# Fitting an antibody to ribosomal protein uL29

How can an antibody grip a surface lined with acids and amides? This site on large ribosomal subunit protein uL29, from the Bacteroidota/Chlorobiota group, mixes hydrophobic side chains with polar ones that need new hydrogen-bond partners when they leave water.

Target: MKPSKPADLRHLTDAELEQQMKDNESSLVDMQFNLAVGTLENPSAIPILKRDIARMKTILNERSRSGEVV

Starting antibody Fv: VH: EVQLVESGGGLVQPGGSLRLSCVASGLDFDYYAYSWVRQAPGKGLEWVSAISGLEGNTYYSDSVKGRFTISRDSSMNTLYLQMDSLRVEDTAVYFCARGPLHFGALSGGNPKYFSYWGQGTLVTVSS VL: QSVVTQPPSVSAAPGQKVTISCSGGSFNNVGNYVSWYQQLPGTAPKLLIYDNNKRLSGIPDRFSGSKSGTSATLDITGLQTGDEADYYCGTYDDSLNAYVFGGGTKLTVL

Structure prediction before any mutation:
């Protein structure tokens, strides 16, 4: 899994970013469970999803402060 | 914009074969689980098959096991459904749908929900 | 039976409330969450509710979901003529090793 580039995230609308963060959070719940029971094949994906959530939150906060709606 | 665009539907005789494609946009293919969902004319929704974007695990409904093969090309952001030994009851609109990656030691990585859908492609199986 | 069941139709006047029910034995299983989909005539399905009661971003709060025991509901308040559609619940079913949709409910706004 490749980390998302900030430029690719900035092409998403506010609604798309919000849905993507929810989807990543849903995936993380399952990944963390499978890590704990020793069945997760790609544990390096966990920090990638967490970092992308943080980046998406930053983009949404920037747009909110500027009054921009994308 | 997130878009899923299906193609490859058409008219085919019973026992024939057809391959459906779905081109996806958005983040890397590995972020999602993809499914095919079908709807026969005037009927409800039926889940057909799923593939995990990251791990590539495949899942099938009992109605299509052994006849349909789901696959992907992550470099092309493209999902495929190879349909062999087609039957009249396979006649439906076939939707491409995607949702979060699902991992479950007990569930085997089955779908949770489908946050994005394509417009569908019609497959008609008739003599 | 372990299938997912919905009433075939419901109706109400504009401005009123409807409740669409969905039931299945698999709803008792831990980690089996219910989702709700709207399908307007001639269009693809659209996700409204996931994880029993969470609205998709951009869905009005007059749509709400809940789950209790073997039953789930979609509530729609302030009905509009544009809400006229087929509504499907869906969940993963452990016994079938498959995702399962309910049979669908046709909402008519009179």
């Amino acid at each position: 899994m490749k980390p998302s580039k900030p430029a690719d995230l900035r092409h998403l609308t506010d609604a798309e970013l919000e849905q993507q963060m929810k989807d990543n959070e849903s995936s993380l719940v399952d990944m963390q469970f499978n890590l704990a029971v020793g069945t997760l094949e790609n544990p390096s994906a966990i920090p990638i999803l967490k970092r992308d959530i943080a980046r998406m939150k930053t983009i949404l906060n920037e747009r909110s402060r500027s009054g921009e709606v994308v | 914009e997130v878009q899923l665009v299906e193609s490859g539907g058409g008219l085919v005789q019973p026992g024939g074969s057809l391959r459906l494609s779905c081109v996806a946009s958005g983040l890397d293919f590995d972020y999602y689980a993809y499914s095919w969902v079908r709807q026969a004319p005037g009927k409800g929704l039926e889940w057909v098959s799923a593939i995990s974007g990251l791990e590539g695990n495949t899942y099938y409904s009992d109605s299509v096991k052994g006849r349909f093969t789901i696959s992907r090309d992550s470099s092309m952001n493209t999902l495929y459904l190879q349909m062999d030994s087609l039957r009249v009851e396979d006649t439906a609109v076939y939707f491409c749908a995607r949702g979060p990656l699902h991992f479950g030691a007990l569930s085997g990585g089955n779908p949770k929900y489908f946050s994005y859908w394509g417009q569908g492609t019609l497959v008609t199986v008739s003599s | 039976q372990s299938v997912v069941t919905q009433p075939p139709s419901v109706s109400a006047a504009p401005g009123q409330k409807v409740t669409i029910s969905c039931s299945g034995g698999s709803f008792n299983n831990v980690g089996n969450y219910v989702s709700w989909y709207q399908q307007l005539p001639g269009t693809a399905p659209k996700l409204l509710i996931y994880d029993n009661n969470k609205r998709l971003s951009g869905i009005p709060d007059r749509f709400s979901g809940s789950k209790s025991g073997t039953s789930a509901t979609l509530d729609i308040t302030g009905l509009q003529t544009g809400d006229e559609a087929d509504y499907y619940c869906g969940t993963y079913d452990d016994s079938l090793n498959a995702y399962v949709f309910g049979g669908g409910t046709k909402l008519t706004v009179l």

Every structure and binding verdict here is predicted rather than measured. H: and L: mark the antibody's heavy and light chains, each numbered sequentially; unprefixed residues are the target's. Each design mutates the parent, the best design so far.

## Design 1

Problem: L:Leu56, in CDR-L2, packs against Gln19. Does L:Leu56Pro make the antibody stickier?

Solution: Yes, it is predicted to be stickier, and becomes the parent. Proline only grazes Gln19 and Lys22, and H:Tyr31 loses hydrogen bonds, so contacts don't explain the gain. Proline may stiffen the loop.

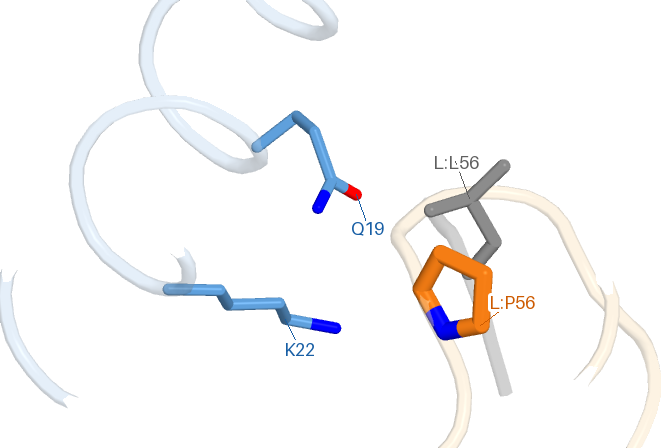
L:Leu56Pro beside Gln19 and Lys22, with the old side chain gray, the new orange and the target blue. Only one of the repeated predictions is pictured each time, with dashes for its possible hydrogen bonds; some don't hold up in repeat predictions, and the text doesn't count them.

## Design 2

Problem: H:Leu54 (CDR-H2) contacts Met1 and Asn42, H:Leu106 (CDR-H3) has no steady partner, and H:Ser115 touches Gln19 and hydrogen-bonds to Asp23. What should H:Leu54Phe/H:Leu106Phe/H:Ser115Thr do?

Solution: It is expected to enhance binding, and all three mutations carry forward. H:Phe54 keeps the same partners, H:Phe106 meets Thr39 through packing and a backbone hydrogen bond, and H:Thr115 adds packing against Asp23. Fuller contact may help, though no single mutation can be credited.

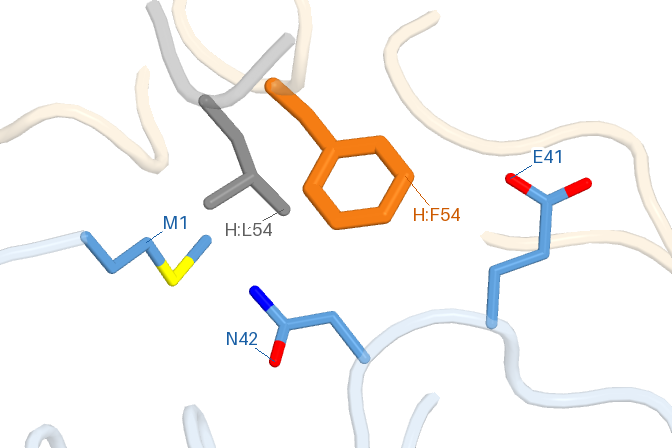
H:Leu54Phe with Met1, Glu41 and Asn42.

## Design 3

Problem: H:Leu27 (CDR-H1) lies against Asp8, Leu9 and Leu12, H:Thr115 hydrogen-bonds to Asp23, and L:Ser57 to Gln19. Is H:Leu27Tyr/H:Thr115Val/L:Ser57Thr neutral?

Solution: No, it is predicted to be very detrimental. No reliable pose emerges. Tyrosine may crowd the leucine patch, and valine lacks a hydroxyl for Asp23.

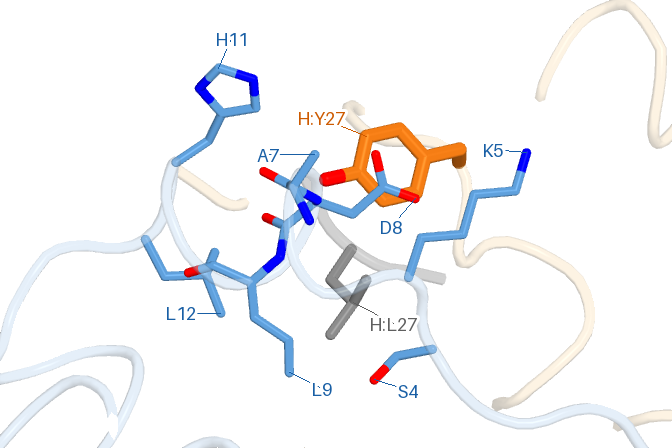
H:Leu27Tyr overlaid on the parent's pose, near Asp8, Leu9 and Leu12.

## Design 4

Problem: H:Leu27 covers Asp8, Leu9 and Leu12, the H:Leu101 backbone bonds to Ser27, and H:Tyr116 brushes Glu16 and Gln19. Is H:Leu27Ile/H:Leu101Asp/H:Tyr116Phe stickier?

Solution: No, it is modelled as far less sticky. Isoleucine reaches only Leu12, and H:Phe116 grazes Glu16. Aspartate keeps the backbone bond, but its charge may suit this acidic face poorly.

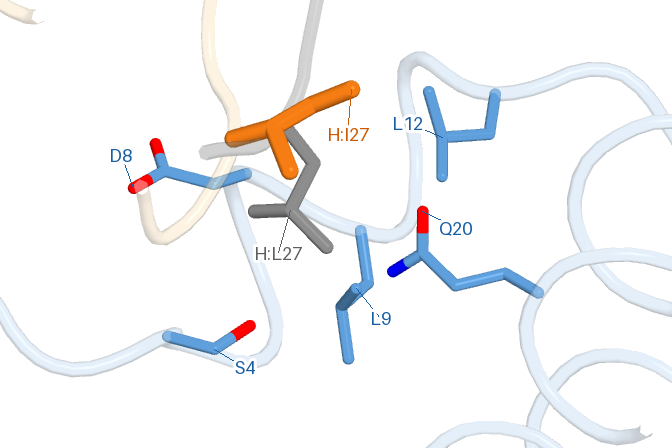
H:Leu27Ile with Asp8, Leu9 and Leu12.

## Design 5

Problem: H:Tyr31 (CDR-H1) packs against Met1 and Leu49 and hydrogen-bonds to Asp52. What effect should H:Tyr31Phe have?

Solution: Little change in binding is expected, so the parent stays. Phenylalanine loses the Asp52 bond but adds Met31, Ala45 and Ile48, plausibly an even trade of polar for hydrophobic contact.

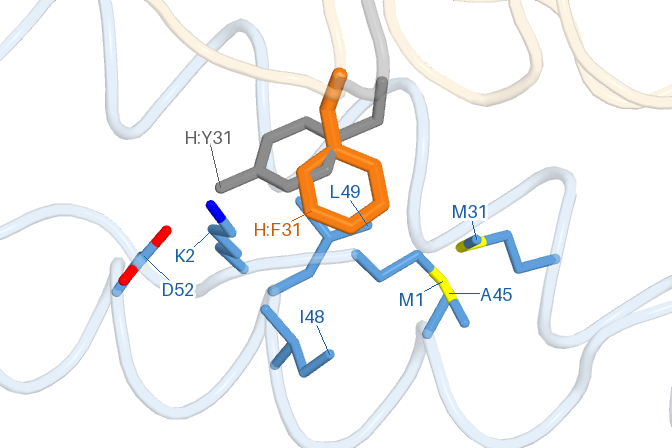
H:Tyr31Phe among Met1, Met31, Ala45, Ile48, Leu49 and Asp52.

## Design 6

Problem: H:Ser107, in CDR-H3, has no lasting target contact. Is H:Ser107Phe neutral?

Solution: Yes, it is predicted to be roughly neutral, and is not kept. The ring barely reaches Glu41. H:Phe106 loses Thr39 and H:Phe103 its backbone bond to Asp30, suggesting these contacts can be spared.

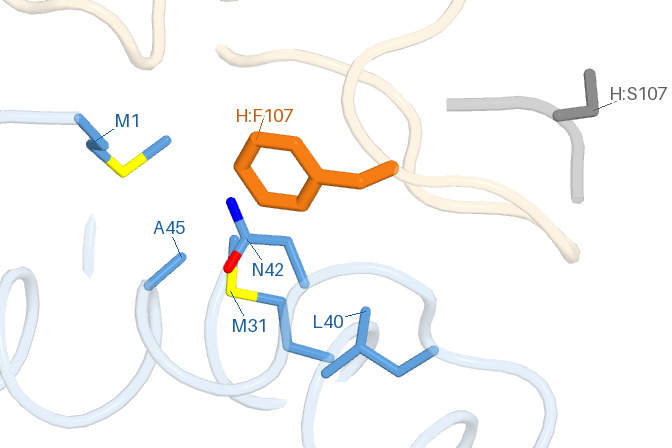
H:Ser107Phe near Leu40 and Asn42, with the parent overlaid on the new pose.

## Design 7

Problem: H:Phe103 (CDR-H3) rests on Asp30 and Met31, its backbone bonding to Asp30 and Asn34. Does H:Phe103Leu make the antibody stickier?

Solution: No, it is predicted to be less sticky. Leucine retains Met31 and Asn34 but loses both Asp30 contacts. The broad ring probably covers this helix better.

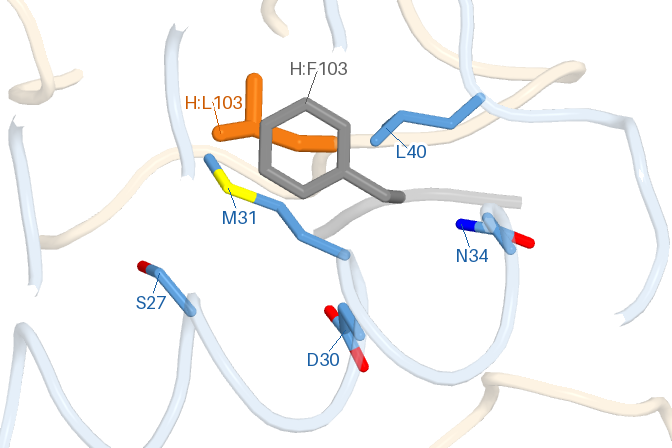
H:Phe103Leu with Asp30, Met31 and Asn34.

## Design 8

Problem: H:Tyr32 hydrogen-bonds to Gln20, H:Phe103 covers Asp30 and Met31, and H:Tyr113 bonds to Asp23 while touching Ser26. What should H:Tyr32Arg/H:Phe103Ile/H:Tyr113Asn do?

Solution: It is expected to diminish binding greatly. The complex has no dependable pose, perhaps because three aromatic contact surfaces disappear together.

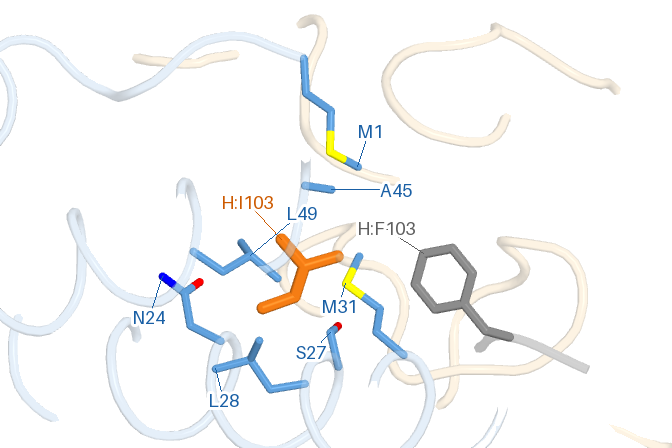
H:Phe103Ile overlaid on the parent's pose, near Ser27, Leu28 and Met31.

## Design 9

Problem: H:Tyr31 contacts Met1, Leu49 and Asp52, while H:Pro100 and H:Tyr113 both meet Asp23. Is H:Tyr31Met/H:Pro100Ala/H:Tyr113Phe neutral?

Solution: No, it is computed to be very detrimental. The antibody cannot be placed confidently. Asp23 may miss the H:Tyr113 hydroxyl, and alanine may loosen CDR-H3.

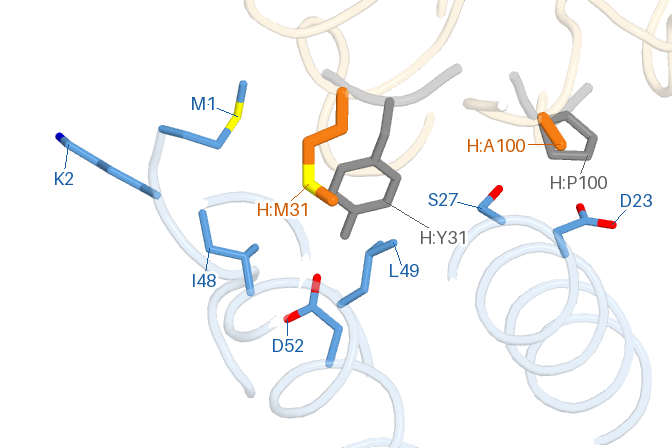
H:Tyr31Met and H:Pro100Ala with Met1, Asp23, Leu49 and Asp52.

## Design 10

Problem: H:Phe54 touches Met1 and Asn42, the H:Leu101 backbone bonds to Ser27, and H:Phe106 meets Thr39. Is H:Phe54Lys/H:Leu101Tyr/H:Phe106Thr stickier?

Solution: No, it is predicted to be much less sticky. Lysine only skims Met1, tyrosine trades the Ser27 bond for Met1 packing, and threonine finds no steady partner. Lost packing and a displaced CDR-H3 backbone may both contribute.

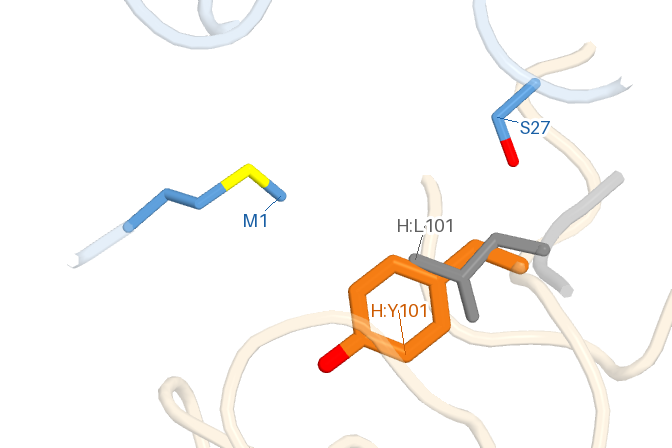
H:Leu101Tyr with Met1 and Ser27.

## Design 11

Problem: H:Thr115 contacts Gln19 and Asp23, H:Tyr116 brushes Glu16 and Gln19, and framework L:Tyr50 rests on Lys22. What should H:Thr115Ser/H:Tyr116His/L:Tyr50Leu do?

Solution: It is expected to weaken binding sharply. Serine loses steady contact, histidine grazes Glu16, and leucine leaves Lys22, barely reaching Gln19. Serine bonds to Asp23 in the starting antibody, so its detachment here may reflect the neighboring mutations.

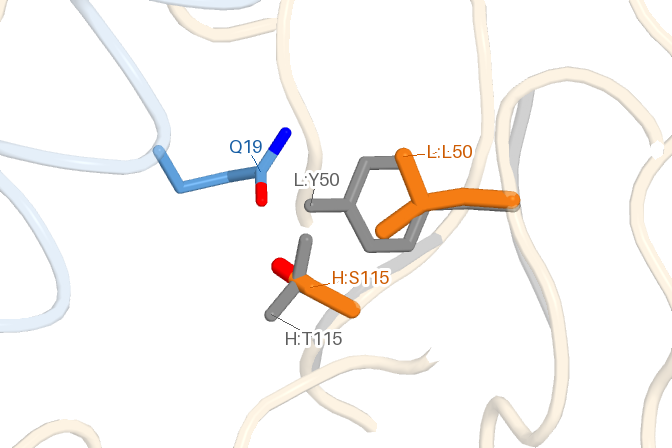
H:Thr115Ser and L:Tyr50Leu near Gln19, with the parent overlaid on the new pose.

## Design 12

Problem: H:Leu27 covers Asp8, Leu9 and Leu12, H:Leu101 bonds to Ser27, and H:Tyr113 to Asp23. Is H:Leu27Arg/H:Leu101Lys/H:Tyr113Leu neutral?

Solution: No, it is predicted to be highly detrimental, leaving no trustworthy pose. Even on an acidic target, added positive charge apparently cannot replace the lost packing and hydroxyl.

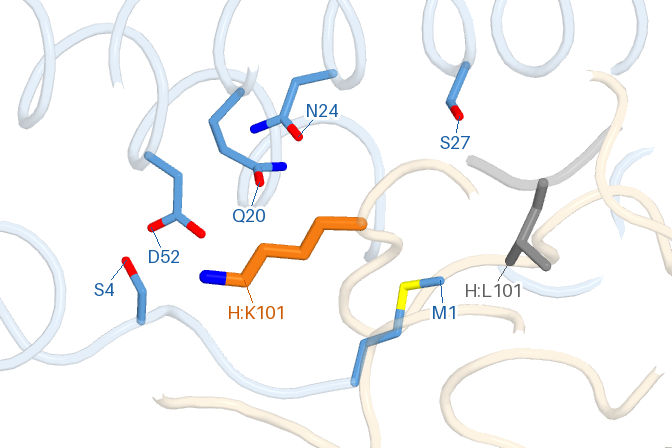
H:Leu101Lys overlaid on the parent's pose, near Met1, Asn24 and Ser27.

## Design 13

Problem: L:Asp51, in CDR-L2, hydrogen-bonds to Ser26. Does L:Asp51Pro make the antibody stickier?

Solution: No, it is modelled as far less sticky, and its pose is uncertain. Proline's side chain cannot form that bond and may also distort the loop.

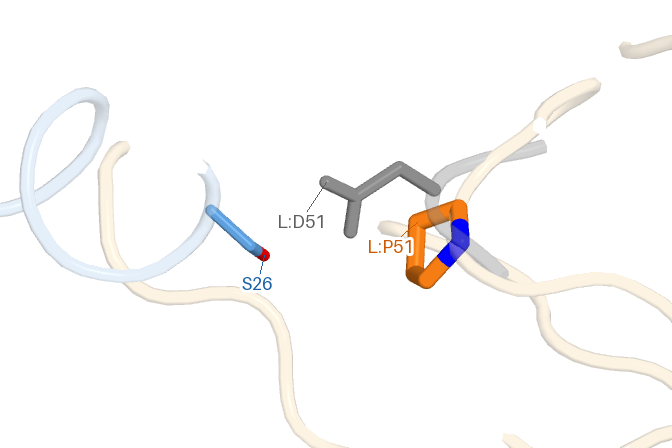
L:Asp51Pro overlaid on the parent's pose, beside Ser26.

## Design 14

Problem: H:Pro100 touches Asp23, L:Tyr33 (CDR-L1) grazes Val29 and Asp30, and L:Tyr50 rests on Lys22. What should H:Pro100Val/L:Tyr33Asp/L:Tyr50Asn do?

Solution: It is expected to diminish binding. Valine still meets Asp23, but neither new light-chain residue holds a contact, possibly because both are too short.

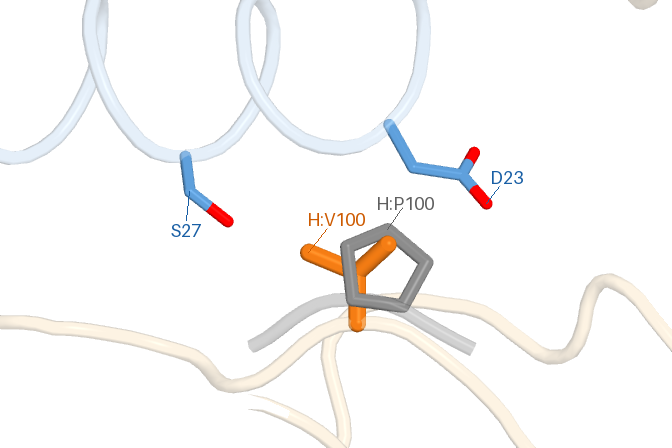
H:Pro100Val with Asp23 and Ser27.

## Design 15

Problem: H:Phe106 meets Thr39, H:Pro111 has no steady partner, and L:Pro56 skims Gln19 and Lys22. Is H:Phe106Leu/H:Pro111Gly/L:Pro56Arg neutral?

Solution: No, it is predicted to be very detrimental. The pose shifts: leucine only brushes Thr39 and nearby residues, glycine stays out of contact, and arginine packs against Gln19. Removing two prolines may leave the loops too flexible.

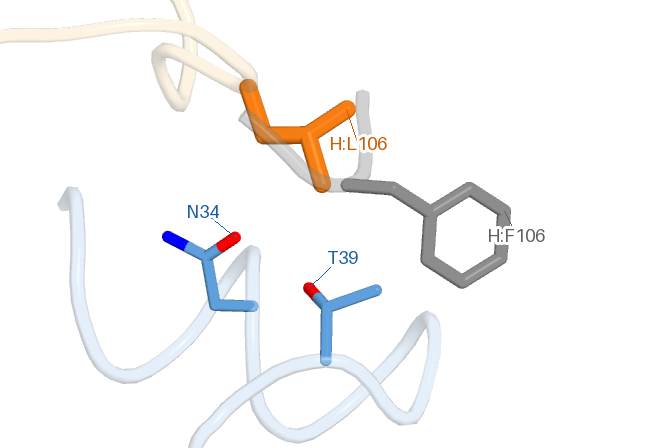
H:Phe106Leu near Asn34 and Thr39, with the parent overlaid on the new pose.

## Design 16

Problem: H:Phe106 packs against Thr39 and shares a backbone hydrogen bond with it. Is H:Phe106Val stickier?

Solution: No, it is predicted to be about equally sticky, so the parent stays. Valine loses Thr39, while H:Glu55 gains a bond to Asn42. The ring appears dispensable.

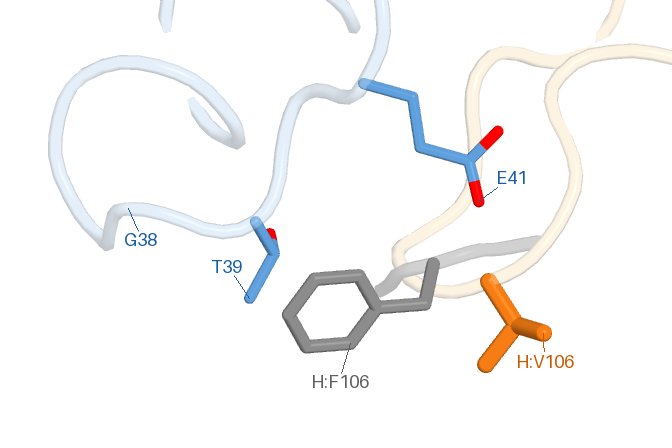
H:Phe106Val with Gly38, Thr39 and Glu41.

## Design 17

Problem: H:Tyr31 contacts Met1, Leu49 and Asp52, H:Tyr32 packs against and hydrogen-bonds to Gln20, and L:Asn28 has no steady partner. What should H:Tyr31Lys/H:Tyr32Phe/L:Asn28Gly do?

Solution: It is expected to enhance binding, and becomes the parent. Lysine keeps the Met1 and Leu49 packing, bonds to the Lys2 backbone and forms a salt bridge with Asp52. Phenylalanine keeps the Gln20 packing without the bond, and glycine makes no contact. The salt bridge is a plausible cause, but is not tested alone.

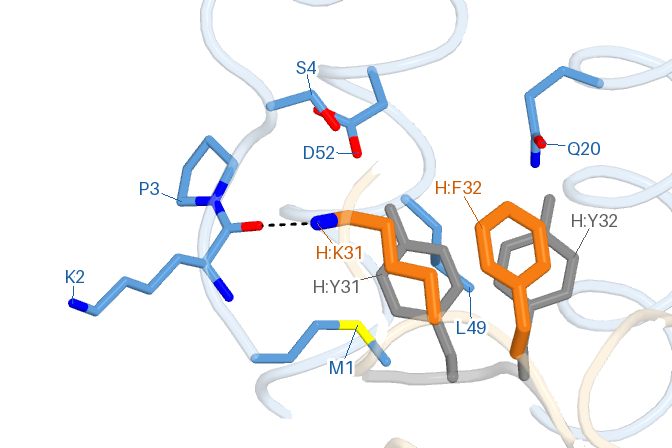
H:Tyr31Lys/H:Tyr32Phe with Met1, Lys2, Gln20, Leu49 and Asp52.

## What this target wants

Design 17 is the best overall, combining the mutations of designs 1, 2 and 17. It has a confidently modelled interface and is predicted to bind far better than the starting antibody.

Final antibody: VH: EVQLVESGGGLVQPGGSLRLSCVASGLDFDKFAYSWVRQAPGKGLEWVSAISGFEGNTYYSDSVKGRFTISRDSSMNTLYLQMDSLRVEDTAVYFCARGPLHFGAFSGGNPKYFTYWGQGTLVTVSS VL: QSVVTQPPSVSAAPGQKVTISCSGGSFGNVGNYVSWYQQLPGTAPKLLIYDNNKRPSGIPDRFSGSKSGTSATLDITGLQTGDEADYYCGTYDDSLNAYVFGGGTKLTVL

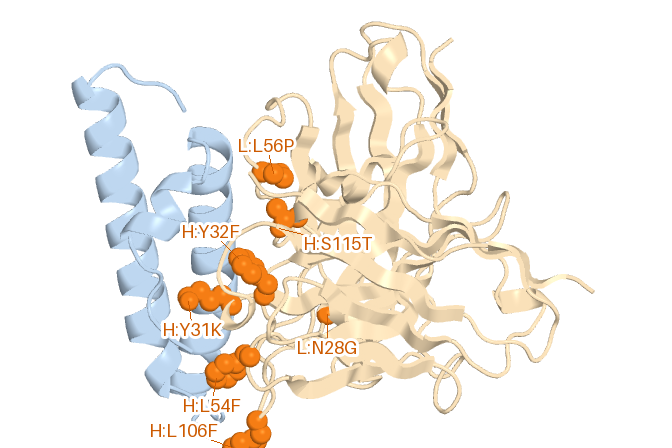
The final complex, with the target pale blue, the antibody pale orange and mutated side chains as orange spheres.

The predictions favor polar partners along the central helix: hydroxyls at H:113 and H:115 for Asp23, L:Asp51 for Ser26, and H:His102 and H:Lys112 for Asp30. Around these they favor close packing, with leucine at H:27 against Leu9 and Leu12, and rings at H:32 on Gln20, H:54 on Met1, H:103 on Met31 and L:50 on Lys22. At H:31, the preferred design uses lysine, whose hydrocarbon stem covers Met1 and Leu49 while its charge meets Asp52. H:106 and H:107 look more tolerant.

Single mutations argue against leucine at H:103 and proline at L:51, although proline is favored at L:56. Every design replacing H:Leu27, H:Leu101 or H:Tyr113 is predicted to bind far worse, but each carries several mutations, so the case for preserving those residues is less direct.